Researcher: The target is a response regulator from Cytophagales, possibly just one domain of it.

Target sequence: MKTFIIDDDYISIYLTKHALREAGTPGDIFSFLSAQEALTTILQAKPENIPDIIFLDLNMPGMSGWQFLEALAPYKNRLLDKCQIHILTSSLDLADMARSEEFEIVSGFIHKTIDQANIKAIIAQIEEQAGLEKFTAG

Starting minibinder: MSKKEIEELAKEILKLLGMDKLVVLENEEARKSKNMMYFKRGKTIIMTEAAFENLLEQMKELKKKEKKQ

The predicted pose of the binder on its target:
């Protein structure tokens, strides 16, 4: 499994990597301090090198997380069903959630700081993606 | 908050997000996290209890602002 972390905050990157390792997540973790760098990497990637998960911060200097999503949107056919994008946010906000609906490639939102239980929930959803036949109703 | 109020606010959240169904995670792993998260599968939005409670409060405050305007 290949994971990208896109966040300009080194402490946030460290904590996300820590959660991934605590969850026992297999595979490589790549971190990008720049959304532009991550974008270039994804657009140039061979299909087998497209990440399975992206953790995306919204508030970054230069290219914001929203601008990153806008730039990726024309390439959604390369990403849908292969790559889950999870927005990491310091505030879980209805307005941001509604805005994210403009982007089919967004899979969800997680309030910082992400922990191993969040990672395990995401992995369970990925493993059940094609075969999710039941969910718990509240 | 009453059950009826919760159901109405949840319907408003679904309408705002363009979703058909809301599921609160009750599996053991989701219950261990106090952190708010949600994710989408088709037209179903799936979230932790903490996220749901937070969104209910946000929707309630939004409706208050609409009445004051």
């Amino acid at each position: 499994m290949k994971t990208f972390i896109i966040d300009d905050d080194y402490i946030s990157i460290y904590l996300t990597k820590h959660a991934l390792r605590e969850a026992g997540t297999p595979g490589d973790i790549f971190s990008f301090l720049s959304a532009q760098e991550a974008l270039t990497t994804i657009l140039q990637a061979k299909p087998e090198n497209i990440p399975d998960i992206i953790f995306l911060d919204l508030n970054m200097p230069g290219m914001s997380g929203w601008q990153f999503l806008e730039a990726l949107a024309p390439y959604k056919n390369r990403l849908l069903d292969k790559c889950q994008i999870h927005i990491l946010t310091s505030s879980l906000d209805l307005a941001d959630m509604a805005r994210s609906e403009e982007f089919e490639i967004v899979s969800g939102f997680i309030h910082k700081t992400i922990d191993q239980a969040n990672i395990k929930a995401i992995i369970a959803q990925i493993e059940e993606q094609a075969g999710l036949e039941k969910f718990t109703a509240g | 908050m009453s059950k009826k109020e919760i159901e109405e606010l949840a319907k408003e959240i679904l309408k705002l997000l363009g979703m058909d169904k809301l599921v609160v995670l009750e599996n053991e792993e989701a219950r261990k996290s106090k952190n708010m998260m949600y994710f989408k599968r088709g037209k179903t939005i799936i979230m932790t209890e903490a996220a749901f409670e937070n969104l209910l409060e946000q929707m309630k405050e939004l409706k208050k602002k609409e009445k004051k305007q």

Modeller: All structures here are modelled, and every verdict on binding is a prediction from a computed interface score, not a measurement.

Researcher: What does N35S do, in a binder loop?

Modeller: It ranks about level with the starting design, which stays the parent. The binder's Asn35 rests against target His111 and hydrogen-bonds to Asn118 and the backbone of His111 and Thr113. Serine keeps Asn118 and exchanges the rest for a bond to Asp115, apparently an even trade.

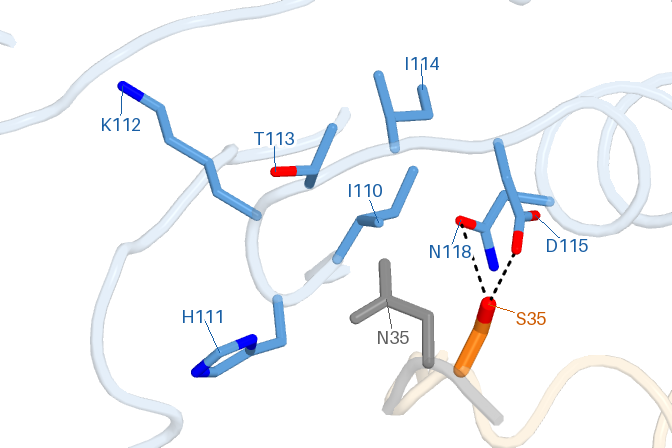
N35S near target His111, Thr113, Asp115 and Asn118, with the old side chain gray, the new one orange and target residues blue. In every panel, a dashed line is a polar contact in that particular model; some don't hold up in repeat predictions, and the text doesn't count them.

Researcher: And K32P, in the same loop?

Modeller: It ranks better and becomes the parent. Neither lysine nor proline holds a contact with the target. However, Ile6, Glu7 and Ala10 in the binder's first helix now meet target Phe135, while binder Asn35 leaves His111. Proline restricts the backbone, so it may help indirectly by shaping the loop.

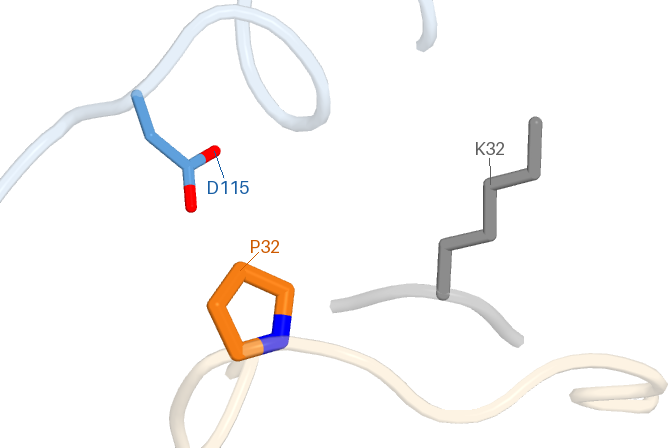
K32P near target Asp115, with the old binder laid onto the new pose.

Researcher: What about L16F, in the first helix?

Modeller: The predicted effect is positive, and the edit is carried forward. Leucine reaches only target Leu94, whereas phenylalanine also covers Ala98, and binder Leu17 gains contact with Leu94. Binder Lys21 loses target Thr136. The larger ring probably covers this nonpolar face of the target helix more fully.

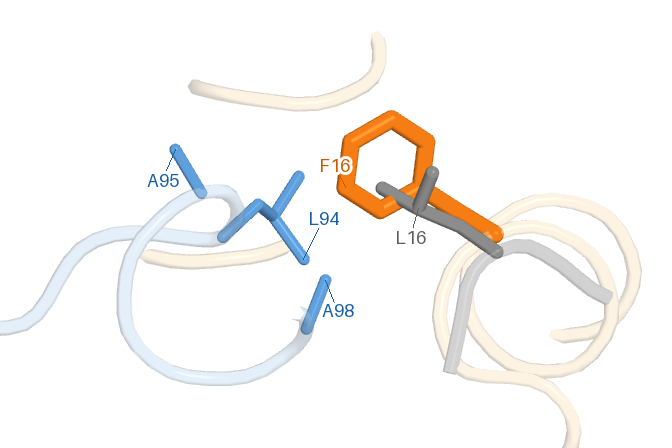
L16F beside target Leu94, Ala95 and Ala98.

Researcher: How does D20P/M37I fare?

Modeller: It ranks far worse than the parent. Met37, on the binder's second strand, touches target Ile110, Asn118, Ala121 and Ile122; the shorter, branched isoleucine misses the last two. Loop position 20 only grazes the target either way, but binder Leu25 and Glu26 lose target Gly131 and Leu132. Lost reach or a constrained loop could be responsible.

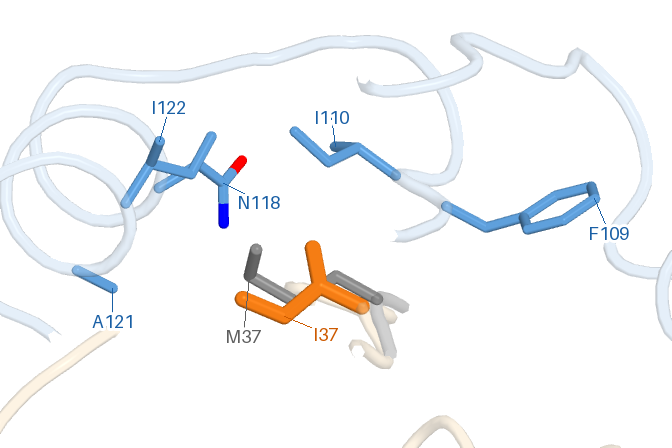
M37I among target Ile110, Asn118, Ala121 and Ile122.

Researcher: And S33A/Y38F?

Modeller: The predicted effect is strongly negative. Binder loop position 33 has no lasting contact in either form. On the second strand, Phe38 keeps tyrosine's contacts with target Met97 and Phe109 and adds Leu92, but lacks the hydroxyl that bonds to Ser100. Binder Val23 and Arg41 also lose contacts. The pairing leaves the cause open.

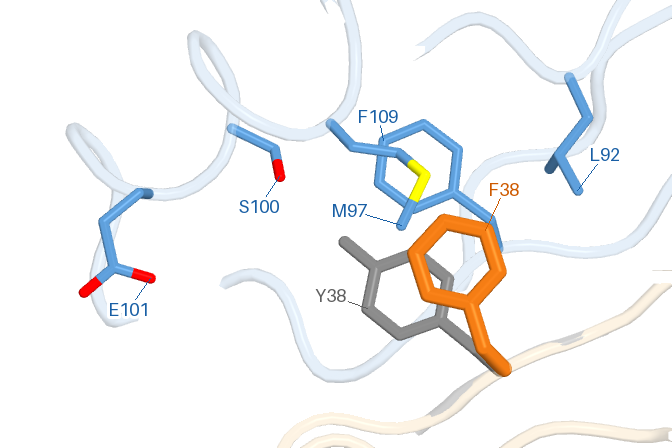
Y38F with target Leu92, Met97, Ser100 and Phe109.

Researcher: What happens with E49M/L55V, both in the second helix?

Modeller: This candidate is far inferior by the score. Binder Glu49 forms a salt bridge with target Lys134, which uncharged methionine cannot replace. Val55 still touches target Leu94 and Met97, but the binder's first helix loses Phe135. A loosened grip on the target's C-terminal stretch is plausible, though neither edit is isolated.

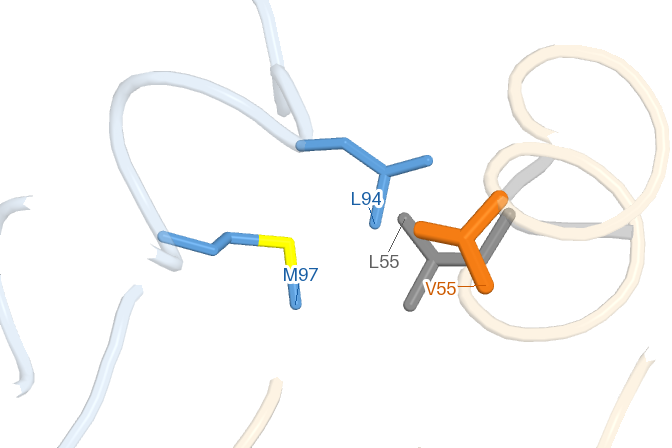
L55V against target Leu94 and Met97.

Researcher: What about Y38V/I45L?

Modeller: It ranks better, and both edits enter the parent. Binder Val38 keeps the backbone hydrogen bonding to target Phe109 and the contact with Met97. It gives up Ser100 and the packing against Phe109 but reaches Leu92, as binder Leu55 now does too. Position 45, on the third strand, has no stable target contact. Valine suits strands, which may help, although the credit belongs to the pair. Evidently the Ser100 bond is dispensable.

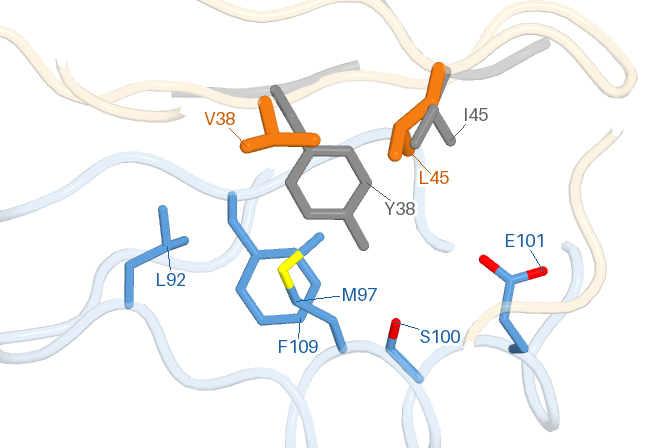
Y38V and I45L, with target Leu92, Met97, Ser100 and Phe109.

Researcher: And L17F/V38Y?

Modeller: It ranks far worse, and no reliable binding arrangement emerges. In the parent, binder Leu17 fits against target Leu94, Met97 and Ala98, and Val38 also touches Met97. Earlier parents accommodate Tyr38, so suspicion falls on Phe17, or on two rings crowding one patch, but that is inference.

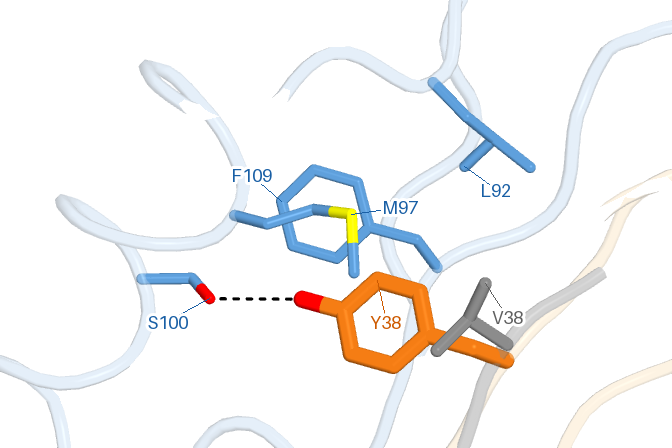
V38Y with target Leu92, Met97, Ser100 and Phe109.

Researcher: How about F16H/A51N?

Modeller: The predicted effect is negative and large. Binder His16 retains target Leu94 but loses Ala98. Position 51, in the second helix, only brushes target Leu92 before and after, while binder Val38 and Leu55 lose that residue. Both edits add polarity beside a nonpolar surface, which probably suits it poorly.

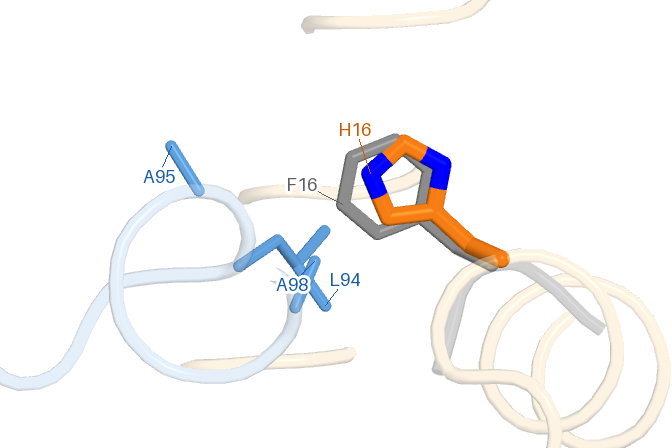
F16H beside target Leu94, Ala95 and Ala98.

Researcher: What does N54M do, in the second helix?

Modeller: The ranking is essentially unchanged, so the parent stays. Either side chain only skims target Leu92. Binder Gln58 gains target Asp93 and Leu55 loses Leu92. Position 54 seems too peripheral for a hydrophobic replacement to pay off.

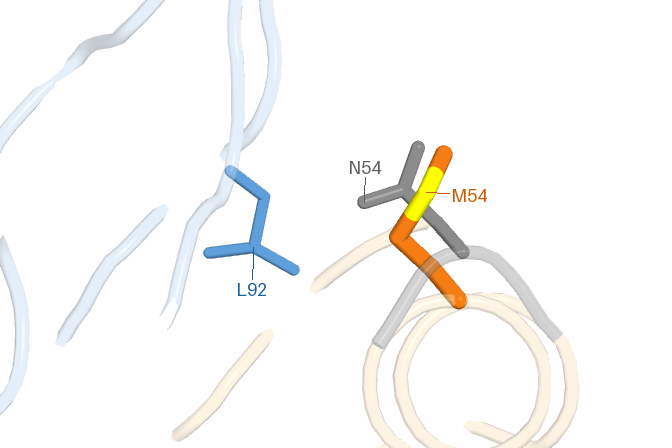
N54M near target Leu92.

Researcher: And R31K/Q58N?

Modeller: The predicted effect is neutral, and neither edit is kept. Binder loop position 31 stays free of lasting contacts. In the second helix, Gln58 hydrogen-bonds to the backbone of target Leu92 and Leu94; the shorter asparagine keeps only the latter bond and also touches Asp93. Binder Asn54 picks up the Leu92 bond, perhaps compensating.

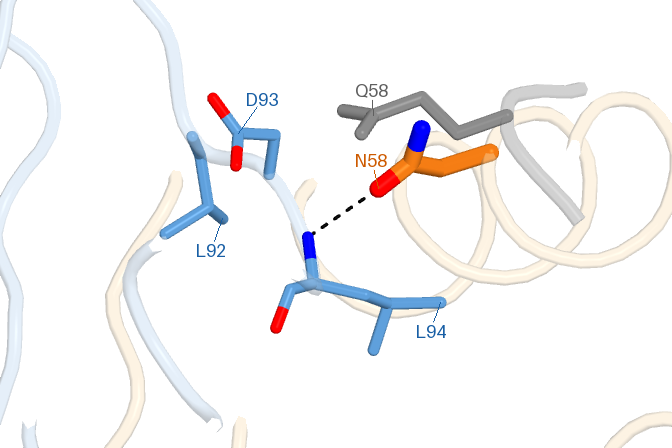
Q58N beside target Leu92, Asp93 and Leu94.

Researcher: What about N35L?

Modeller: It ranks far worse. Binder Asn35 hydrogen-bonds to target Asn118, while leucine finds no steady partner, and the binder adopts a different pose. Given the earlier result with serine, this site seems to want a polar side chain.

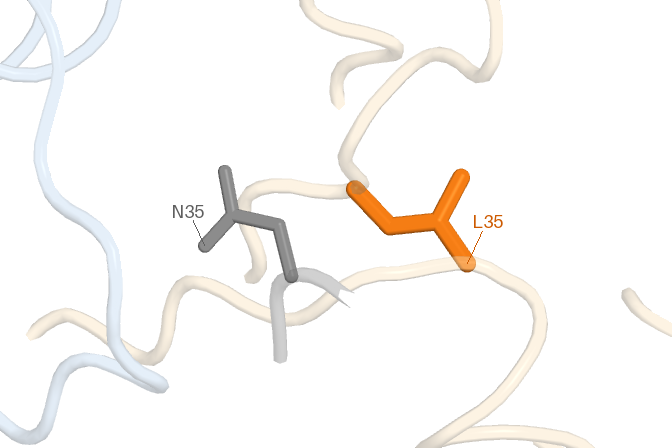
N35L with the old binder laid onto the new pose, and no target residue close enough to be drawn.

Researcher: How does K40Y fare, on the second strand?

Modeller: It is far inferior by the score, and its placement on the target becomes uncertain. Binder Lys40 forms a salt bridge with target Glu101, hydrogen-bonds to the backbone of Val106 and pairs with the backbone of Ser107. A bulky, neutral tyrosine cannot supply that charge, which likely helps anchor the strand.

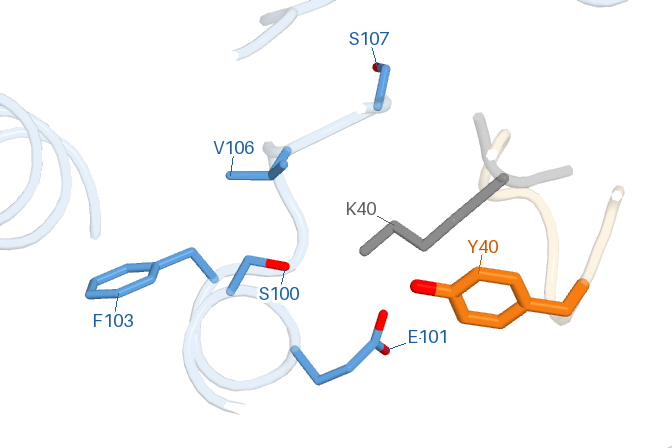
K40Y laid onto the earlier design's pose, near target Glu101, Val106 and Ser107.

Researcher: And I13T/F39H?

Modeller: The candidate ranks far worse. Binder Phe39, on the second strand, lies against target His86 and Gln125. Histidine keeps Gln125 and bonds to the Ser107 backbone but loses His86, and binder Lys40 packs less against Glu101. Position 13 hardly meets target Leu94 in either form, though threonine could weaken the binder's first helix. Either loss of hydrophobic character might matter.

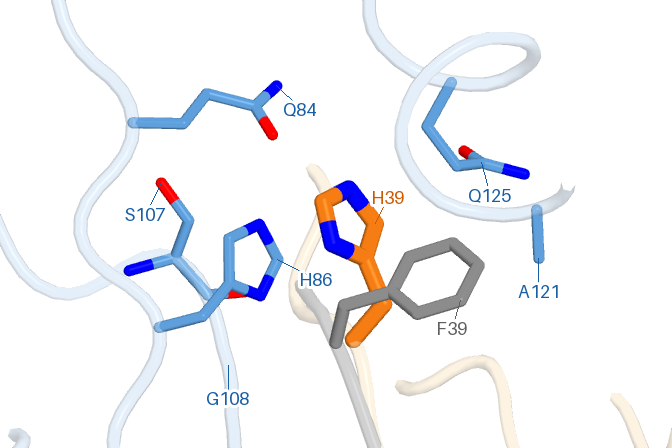
F39H among target His86, Ser107 and Gln125.

Researcher: What about R41I, further along that strand?

Modeller: The predicted effect is negative. Binder Arg41 lies along target Glu128, whereas isoleucine touches Gln125 instead. A long, positive side chain probably suits this polar, acidic edge better than a short hydrophobic one.

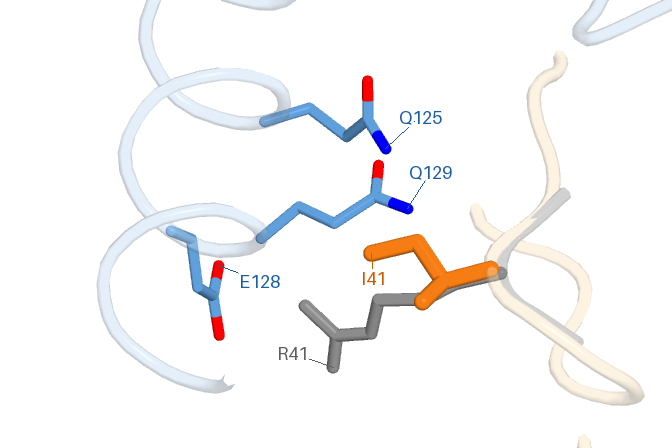
R41I near target Gln125, Glu128 and Gln129.

Researcher: And M37F?

Modeller: It ranks worse. Binder Phe37 keeps target Ile110, Asn118 and Ala121 but misses Ile122, which methionine reaches in this parent. Together with the isoleucine candidate, that suggests a flexible, unbranched chain fits best between the target's strand and helix.

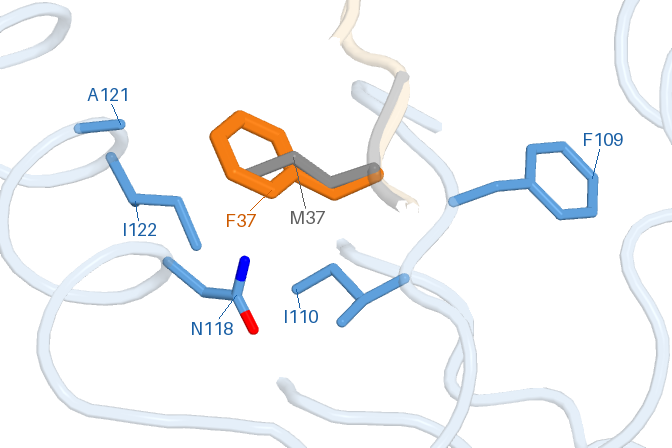
M37F among target Ile110, Asn118, Ala121 and Ile122.

Researcher: What happens with L17I/A51K?

Modeller: The predicted effect is strongly negative, with no dependable pose to inspect. Isoleucine changes the shape that binder position 17 presents to target Leu94, Met97 and Ala98, while Lys51 puts a long, charged chain near Leu92. Each position has now appeared in another poor pair, but neither has been changed alone.

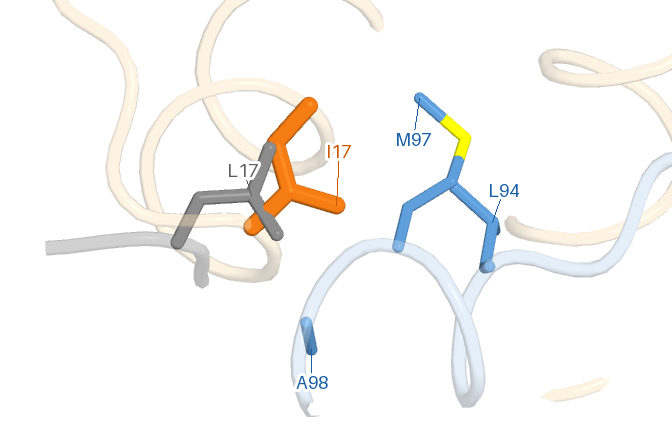
L17I by target Leu94, Met97 and Ala98.

Researcher: How about N35R/M36E?

Modeller: It is superior by the score and becomes the parent. Binder Arg35 trades asparagine's hydrogen bond to target Asn118 for a salt bridge with Asp115 and contact with Ala117. Glu36, on the second strand, preserves methionine's backbone pairing and contact with target His111. The new charge pair is a plausible explanation, but the glutamate may contribute too.

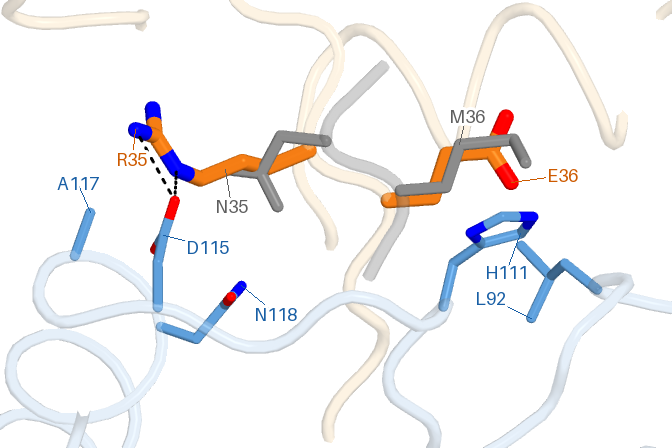
N35R and M36E with target His111, Asp115, Ala117 and Asn118.

Researcher: And L25Y, on the first strand?

Modeller: It ranks worse. Tyrosine touches target Gly131 just as leucine does, but binder Val23, Glu26 and Glu49 lose their packing against target Thr136, Leu132 and Lys134, respectively. The larger ring may disturb how this stretch of the target lies along the binder.

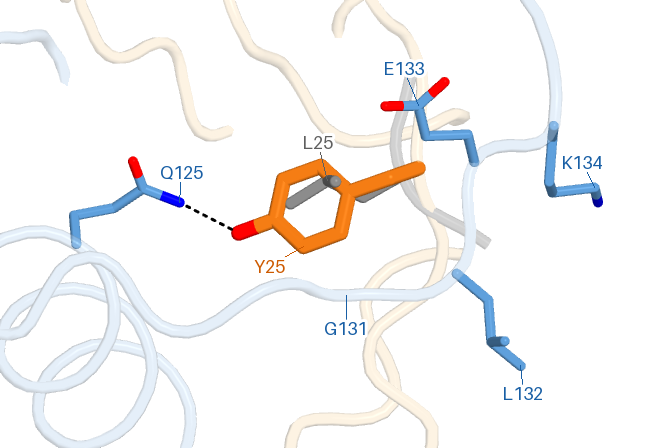
L25Y near target Gly131, Leu132 and Lys134.

Researcher: Which design comes out best overall?

Modeller: The one carrying L16F/K32P/N35R/M36E/Y38V/I45L. It ranks far better than the start, and its interface is predicted with confidence.

Final sequence: MSKKEIEELAKEILKFLGMDKLVVLENEEARPSKREMVFKRGKTLIMTEAAFENLLEQMKELKKKEKKQ

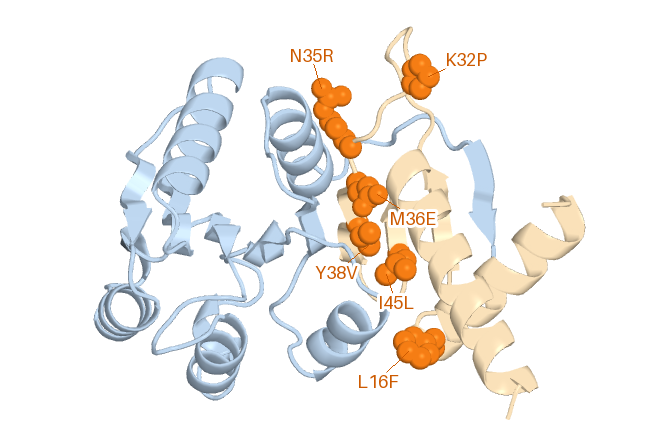
The whole final complex, with the target pale blue, the binder pale orange and side chains that differ from the start as orange spheres.

Researcher: So what does this target want from a binder?

Modeller: The predictions favor two strands that pair with the target's backbone. Binder Glu36, Val38 and Lys40 pair with target His111, Phe109 and Ser107, while binder Leu22, Val24 and Glu26 follow the target from Ala137 back to Leu132. The first helix and Phe52 of the binder gather around target Phe135.

They also favor well-fitted hydrophobic side chains over target Leu92, Leu94, Met97 and Ala98, supplied by binder Phe16, Leu17, Val38, Leu55 and Met59. Nearby, the binder does best with flexible Met37 against target Ile110 and Phe39 against His86. Around these sit complementary charges: binder Lys40 with target Glu101, Arg35 with Asp115, Glu49 with Lys134, and Arg41 near Glu128. Proline at binder position 32 appears to help without a direct contact.

On the binder, the predictions argue against leucine at 35, tyrosine at 25 or 40, phenylalanine at 37 and isoleucine at 41. Less certainly, because those edits come in pairs, they discourage reshaping Leu17, removing the charge at 49, or adding polarity at 16, 39 or 51.